# A nanobody against a GFA family protein

The target is a GFA family protein from Gammaproteobacteria, and its sequence may represent a single domain.

Target sequence: MKQQAKCLCGKVSITVSGKPELSIVCNCTNCQRRTGSPFAAILYFPDNQVVAQSGETKSYQFRVESGNTNTTFFCPDCGSTVFFRVDLFQGQTGIAAGCFNDPDIPMPAASAWTKSKYRWVQFPEDLLLLEKQVPSHTSV

The binder is a nanobody (VHH) of 116 residues, numbered sequentially rather than by an antibody scheme.

Starting design: QVQLQESGGGLVQPGGSLRLSCAASGDTSSIQALGWYRQSPGKQRELVATIINGAGTDHVYSVKGRFTISRENAKNAWYLQMNSLKPEDTGVYYCHAASLSSGYSWGQGTQVTVSS

A model of the two together, with the target as the first chain:
Amino acid sequence: MKQQAKCLCGKVSITVSGKPELSIVCNCTNCQRRTGSPFAAILYFPDNQVVAQSGETKSYQFRVESGNTNTTFFCPDCGSTVFFRVDLFQGQTGIAAGCFNDPDIPMPAASAWTKSKYRWVQFPEDLLLLEKQVPSHTSV
Amino acid sequence: QVQLQESGGGLVQPGGSLRLSCAASGDTSSIQALGWYRQSPGKQRELVATIINGAGTDHVYSVKGRFTISRENAKNAWYLQMNSLKPEDTGVYYCHAASLSSGYSWGQGTQVTVSS
């Protein structure tokens, strides 16, 4: 099974095969500022499941609170961040879940950083809620 | 779908230990996170410990240092080792799994009672 994620204008795309390793939501303030949204929804795939990538990207690198580096890749024409890599997860690619435009993407395993969750946001009752980041893996 | 069954609960004296087991069946390859919750009398269900998938390594979180979660993939099972038990640890313990395709699953719960 192949799925494609695209930036707003369609010039940047990334195609994956198979299941993601993890589906997750992050409420940290960096994710809120980066997306302009109350939270970020992310799918992580092993790099060997990335089967195509098209379009020129620019990147922005920053250090998160854990000390790890996050590198975002965005379309220089429309500004959409489509995918990213973090030092902590060598060998994996994170993809913005919204860029798939698919309401049937895998349900999240957890909602991280609920300390900074917008008050009106509600997640499914049985979703794992973490006050802070996913241990040793998700960085703010 | 994923089905979960707990075992290992019971009555134990303060300072004792118990090991809870959760057996998973069904679409176990789709599990992206698993763990243990508990519900004490008069309280809301709360997370005790979890393992979340990541890059070929498990990411382990436990709320209390006296409790350790572990996973045995060959048996589709995970465990909660509870040491130095206290009366406030009394409650119903539930195993939980998050599936990529079928959402969230709970076991039926196993009672743990810590009393002298």

The site spans the target's strand around Glu21 to Ser23, the nearby Phe89 and Gln92, and loops around Pro106 to Pro108 and Asp126 to Leu128. All structures and outcomes here come from computer prediction, with nothing measured at the bench. Each variant is built on the running best and compared with it.

## CDR3 and its neighbouring loops

The first variant puts tyrosine in place of Ser101, a CDR3 residue with no steady hold on the target. It comes out ahead in the prediction and becomes the running best. Tyr101 lies against the target's Lys19 and Pro106, and the binder gains hydrogen bonds from Ser29 to Lys19 and from Leu100's backbone to that of Met107. A broad ring probably suits the nonpolar surfaces of proline and the lysine stem.

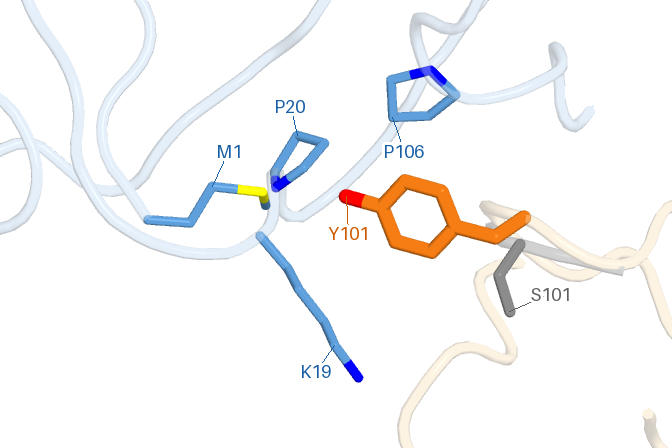
Tyrosine in place of Ser101 near the target's Lys19 and Pro106, with the old side chain gray, the new one orange and target residues blue. Throughout, dashed lines are the polar contacts of just the one model drawn; the description keeps to bonds found in a majority of the models.

Next come tyrosine in place of Ser29 and tryptophan in place of Tyr104. In CDR1, Ser29 hydrogen-bonds to the target's Lys19; in CDR3, Tyr104 rests on the target's Met107, Pro124, Asp126 and Leu127 and bonds to the Pro108 backbone. The pair ranks about the same and is not kept. Tyr29 trades the bond for packing on Lys19, while Trp104 largely reproduces the old contacts, so the extra bulk seems to add little.

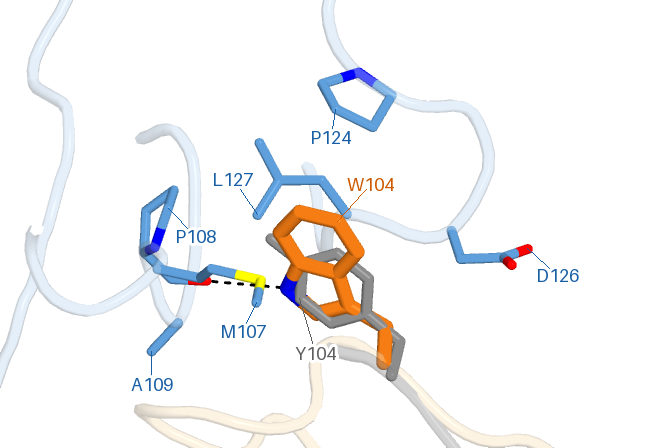
Tryptophan in place of Tyr104, among the target's Met107, Pro108, Pro124, Asp126 and Leu127.

Another variant combines tyrosine in place of Thr57, a CDR2 residue without a steady contact, and valine in place of Ser102, which grazes the target's Met107 from CDR3. It scores below the running best. Tyr57 reaches the target's His137, but Val102 finds no partner, and the binder's Ser29 and Leu100 lose their hydrogen bonds. Those losses may outweigh the new packing, though neither mutation can be singled out.

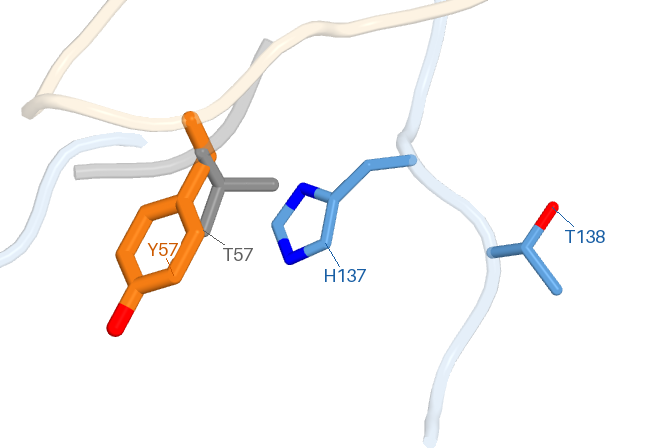
Tyrosine in place of Thr57, beside the target's His137 and Thr138.

## Along the Glu21 strand

CDR2's Asn53 packs against the target's Glu21 and hydrogen-bonds to its backbone. With glutamate in place of Asn53, the design ranks worse. Glu53 only brushes Glu21 and Leu22, and the bond is gone. Glutamate lacks the amide's hydrogen-bond donor and brings a negative charge near another, either of which could explain the drop.

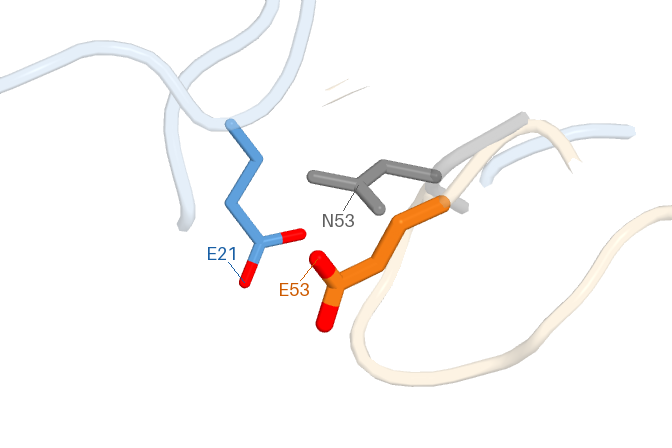
Glutamate in place of Asn53, next to the target's Glu21.

Glutamate in place of Gln32 alters a CDR1 residue that bonds to the target's backbone at Ser23 and Met107 and touches Ala109. This variant underperforms in silico. Glu32 keeps the Ser23 bond but exchanges Met107 for Ala109. The likely cost is holding a charged group, unable to donate hydrogen bonds, where a neutral amide fits.

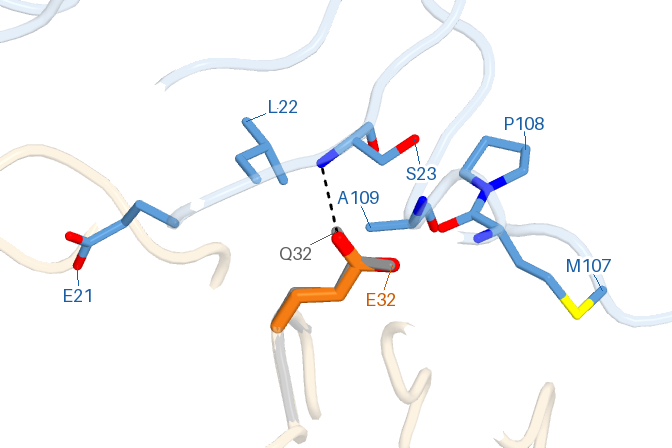
Glutamate in place of Gln32, with the target's Ser23, Met107 and Ala109.

Isoleucine in place of Gly54 adds a side chain where CDR2 only skims the target's Glu21, Phe89 and Gln92. The ranking holds level, and the running best stays. Ile54 packs against those residues plus the target's Leu22 and Tyr44, while the binder's Ser29 loses its bond to Lys19. The contacts do not explain why so much new packing brings no gain.

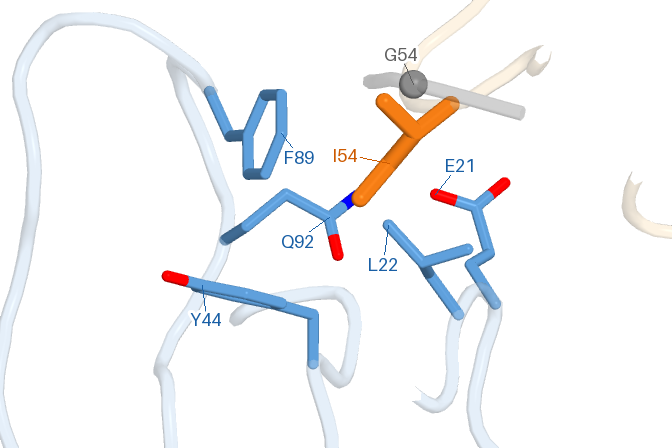
Isoleucine in place of Gly54, among the target's Glu21, Leu22, Tyr44, Phe89 and Gln92.

## CDR3 from Asp126 to Pro106

Histidine in place of Tyr104 shrinks the ring that spans the target's Met107, Pro108, Pro124, Asp126 and Leu127. The design comes out behind in the prediction. His104 bonds to the Asp126 backbone and still touches Leu127 but gives up the rest, and the binder's His96 loses its own bond to Asp126. Bridging these target loops appears to take a large aromatic ring.

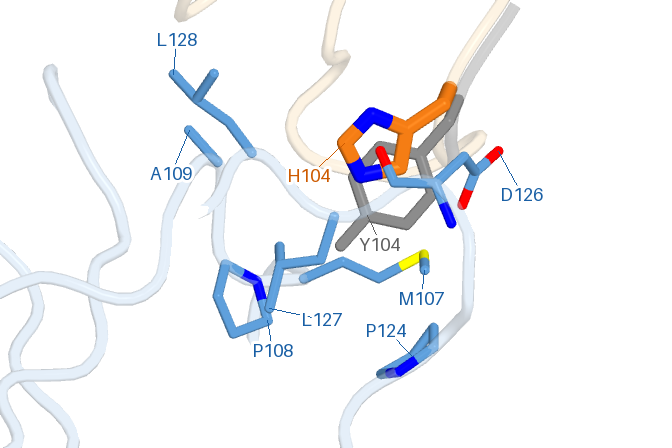
Histidine in place of Tyr104, near the target's Met107, Pro108, Asp126 and Leu127.

The following variant has tyrosine in place of His96, the CDR3 residue bonded to the target's Asp126 backbone. It outperforms the running best in silico and replaces it. Tyr96 retains that bond, adds another to the target's Leu128 backbone and packs on Leu128. Its longer reach and a hydroxyl that both donates and accepts probably suit this exposed backbone.

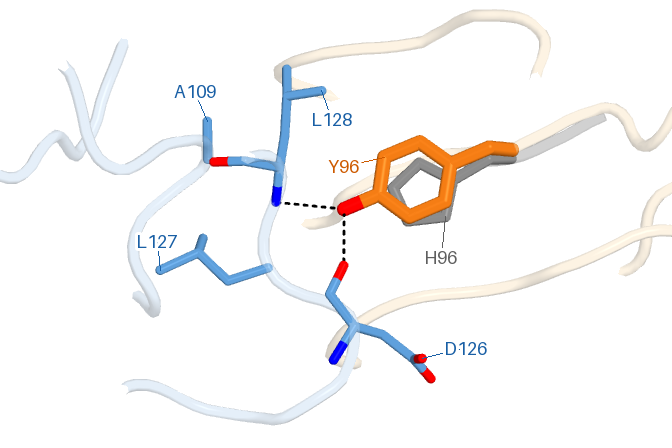
Tyrosine in place of His96, facing the target's Asp126, Leu127 and Leu128.

Serine in place of Ala98 adds a hydroxyl where CDR3 touches the target's Ala109. The variant ties with the running best and is set aside. Ser98 makes the same contact without a new hydrogen bond, suggesting that either small residue will do.

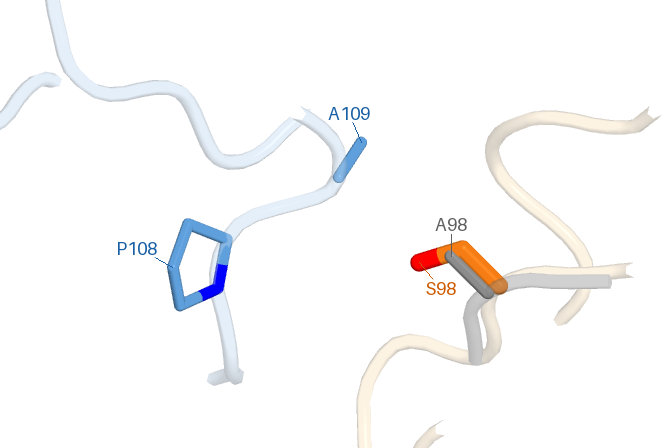
Serine in place of Ala98, by the target's Pro108 and Ala109.

Leu100 in CDR3 covers the target's Lys19, Pro20 and Pro106 and forms a backbone-to-backbone bond with Met107. Glycine in place of Leu100 ranks about the same and is not adopted. The side-chain packing disappears, but the backbone bond survives and the binder's Tyr101 picks up Pro20. The backbone may matter more here than the side chain.

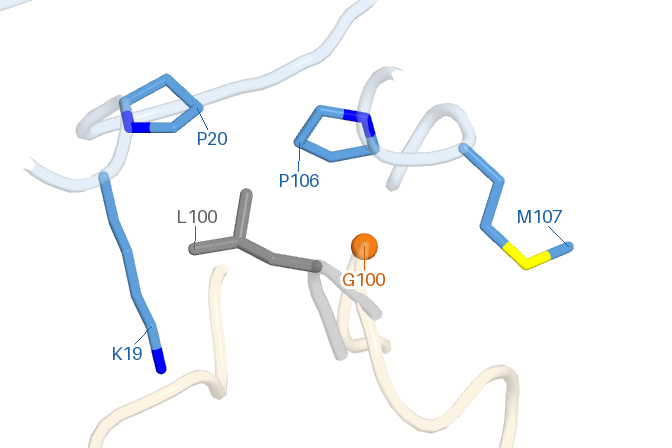
Glycine in place of Leu100, alongside the target's Lys19, Pro20, Pro106 and Met107.

## CDR2 between Leu22 and Leu128

Threonine in place of Ile52 arrives together with glutamate in place of Asp58. Ile52 sits against the target's Leu22 and Leu128, whereas Asp58 just grazes His137. The variant scores far below the running best. The nanobody takes a different pose, with Thr52 on the target's Asp126 and Leu128 and Glu58 making no steady contact. Losing a hydrophobic bridge between the leucines is a plausible cause, but this pair cannot establish it.

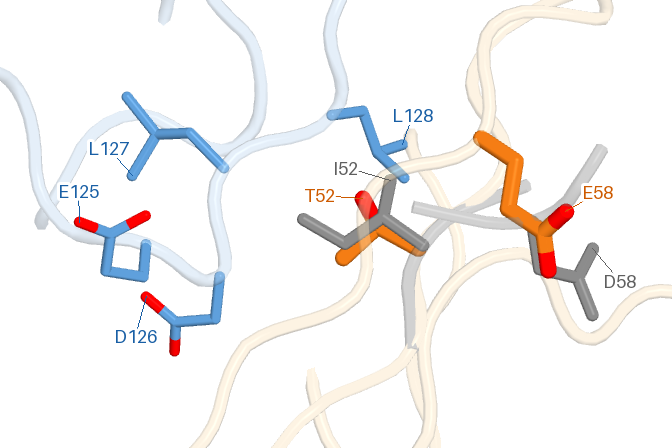
Threonine in place of Ile52 and glutamate in place of Asp58, with the target's Glu125 to Leu128 and the old binder laid onto the new pose.

Isoleucine in place of Gly54 returns, now with leucine in place of Ala55. Gly54 lightly touches the target's Glu21, Phe89 and Gln92, and Ala55 packs on the latter two. The combination ranks better, and both mutations enter the running best. Ile54 makes the same contacts as in its solo trial, Leu55 lies on the target's Leu22 and Phe89, and the binder's Ile52 gains Leu130. Since Ile54 alone makes no difference, Leu55 seems to supply the gain, by itself or jointly, perhaps by covering more hydrophobic surface.

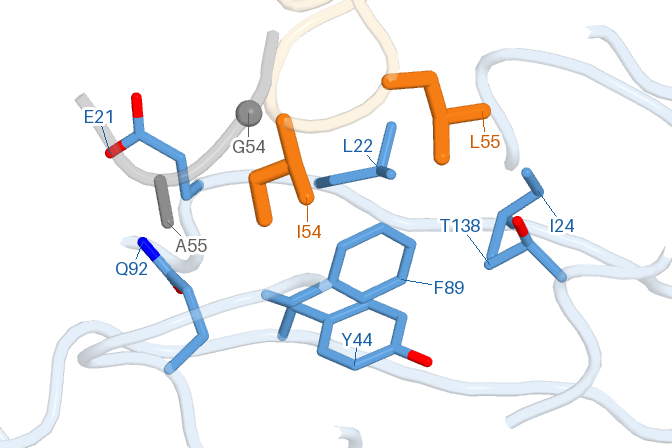
Isoleucine in place of Gly54 and leucine in place of Ala55, near the target's Leu22, Tyr44, Phe89 and Gln92, with the old binder laid onto the new pose.

## The CDR3 tyrosines

Proline in place of Tyr101 removes the ring lying on the target's Lys19 and Pro106. This design falls behind in the prediction. Pro101 makes only glancing contact with Pro106 and Met107, and the binder's Leu100 loses its backbone bond. Proline probably both covers too little surface and constrains the loop.

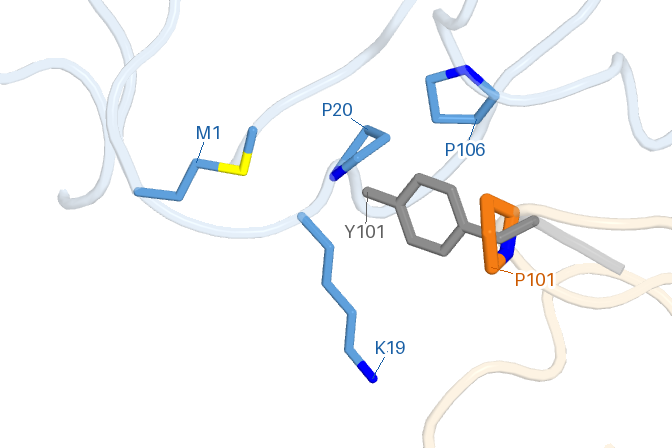
Proline in place of Tyr101, near the target's Lys19, Pro20 and Pro106.

Tyr96 bonds to the target's Asp126 and Leu128 backbone and packs on Leu128. Isoleucine in place of Tyr96 ranks worse. Ile96 preserves packing on Leu128 but has no polar group for the bonds, which suggests that hydrophobic contact alone is insufficient here.

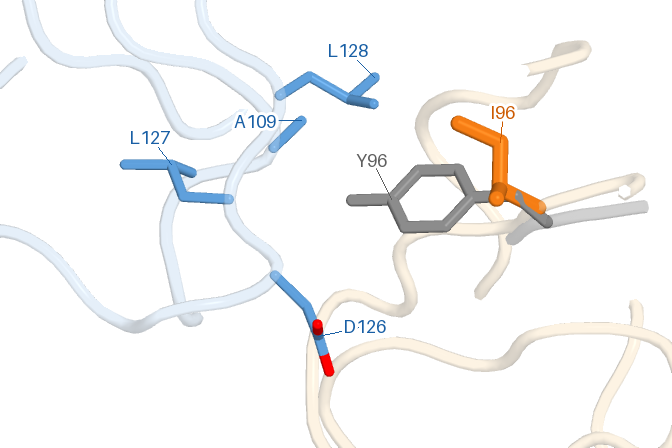
Isoleucine in place of Tyr96, facing the target's Asp126 and Leu128.

## The Phe89 patch and its surroundings

Leucine in place of Ile54 rearranges the side chain nestled among the target's Glu21, Leu22, Tyr44, Phe89 and Gln92. The result is a draw, so isoleucine stays. Leu54 touches the same residues, implying that size and hydrophobicity count for more than exact branching.

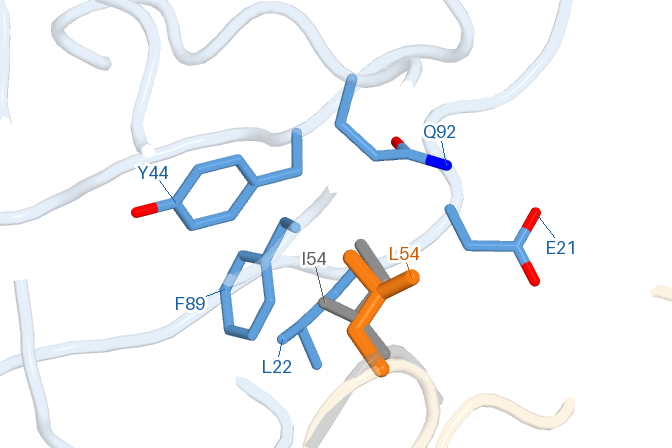
Leucine in place of Ile54, among the target's Leu22, Tyr44, Phe89 and Gln92.

A further variant pairs glycine in place of Ser30 with lysine in place of Leu100. CDR1's Ser30 brushes the target's Lys19, while Leu100 covers Lys19, Pro20 and Pro106 and bonds to the Met107 backbone. The design comes out far behind in the prediction. Gly30 has no steady contact, Lys100 forms a salt bridge with the target's Glu21, and the pose shifts, costing the binder's Gln32 its bonds to Ser23 and Met107. Because glycine is tolerated at position 100, lost leucine packing is an unlikely explanation. The new charge may pull the loop away, though Gly30 could contribute.

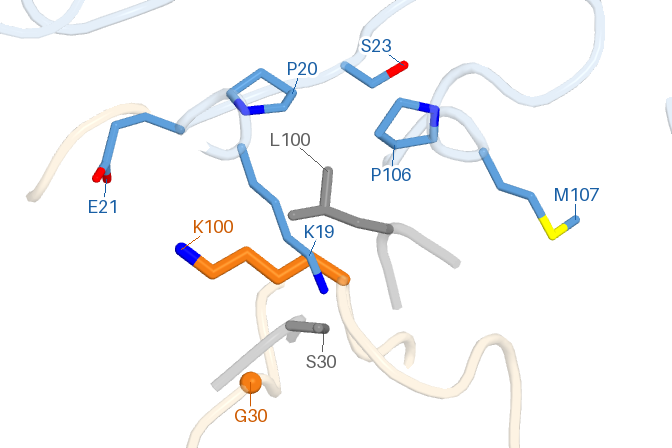
Lysine in place of Leu100 and glycine in place of Ser30, with the target's Lys19, Glu21, Ser23 and Met107.

Glutamate in place of Asp58 now appears alone, at a position currently touching the target's Val134. The ranking is essentially unchanged, and aspartate remains. Glu58 simply rests on the target's Gln133 instead. This tolerance points to Thr52 as the likelier cause of the earlier pair's large drop, although the background differs.

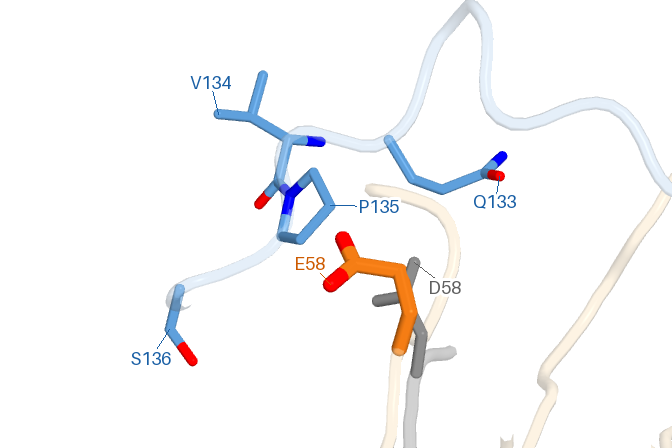
Glutamate in place of Asp58, along the target's Gln133 to Ser136.

Threonine in place of Ile54 sets a smaller, polar residue among the target's Glu21, Leu22, Tyr44, Phe89 and Gln92. It ranks far worse. Thr54 bonds to Gln92 and keeps Leu22 and Phe89 but loses Glu21 and Tyr44. The pose shifts, and the binder's Gln32 lets go of Met107. Since the earlier glycine holds level with isoleucine, the trouble may be the hydroxyl, or a need for bulk once Leu55 is present.

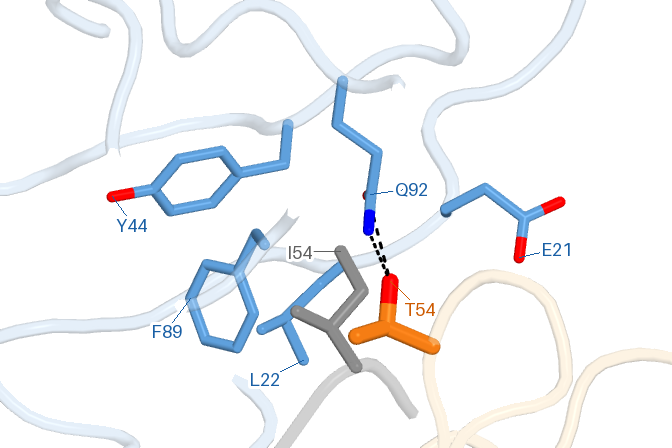
Threonine in place of Ile54, among the target's Glu21, Leu22, Tyr44, Phe89 and Gln92.

## What the target wants

The overall best design carries Ile54, Leu55, Tyr96 and Tyr101. It ranks far better than the start, and its interface is predicted with confidence.

Final design: QVQLQESGGGLVQPGGSLRLSCAASGDTSSIQALGWYRQSPGKQRELVATIINILGTDHVYSVKGRFTISRENAKNAWYLQMNSLKPEDTGVYYCYAASLYSGYSWGQGTQVTVSS

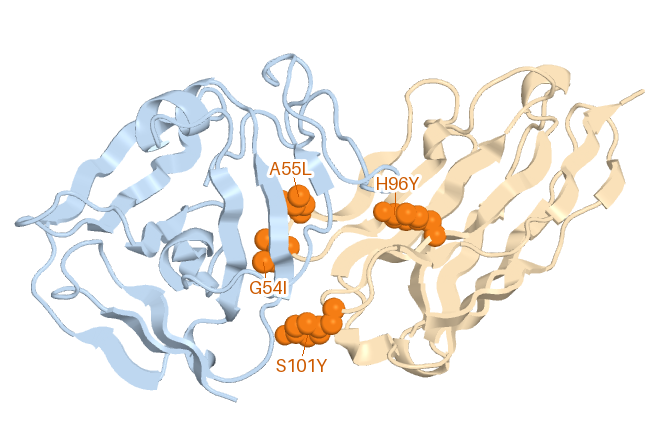
The final complex, with the target pale blue, the binder pale orange and side chains that differ from the start as orange spheres.

The predictions favor large aromatics in CDR3: Tyr101 over the target's Lys19 and Pro106, Tyr104 between its Met107 and Asp126 loops, and Tyr96 with a hydroxyl for the backbone at Asp126 and Leu128. In CDR2 they favor hydrophobic side chains, with isoleucine or leucine at 54 alongside Leu55 on the target's Leu22 and Phe89 patch, and probably Ile52 against Leu128. The binder's Gln32 and Asn53 do best as neutral amides bonding to target backbone.

Binder positions 58, 98 and 100 tolerate glutamate, serine and glycine respectively. The predictions argue against glutamate at 32 or 53, threonine at 54, isoleucine at 96, proline at 101 and histidine at 104. Threonine at 52 and lysine at 100 are also suspect, though each is seen only in a pair. A new salt bridge or hydrogen bond appears to be a poor trade when it displaces the backbone bonds and packing that hold the modelled pose.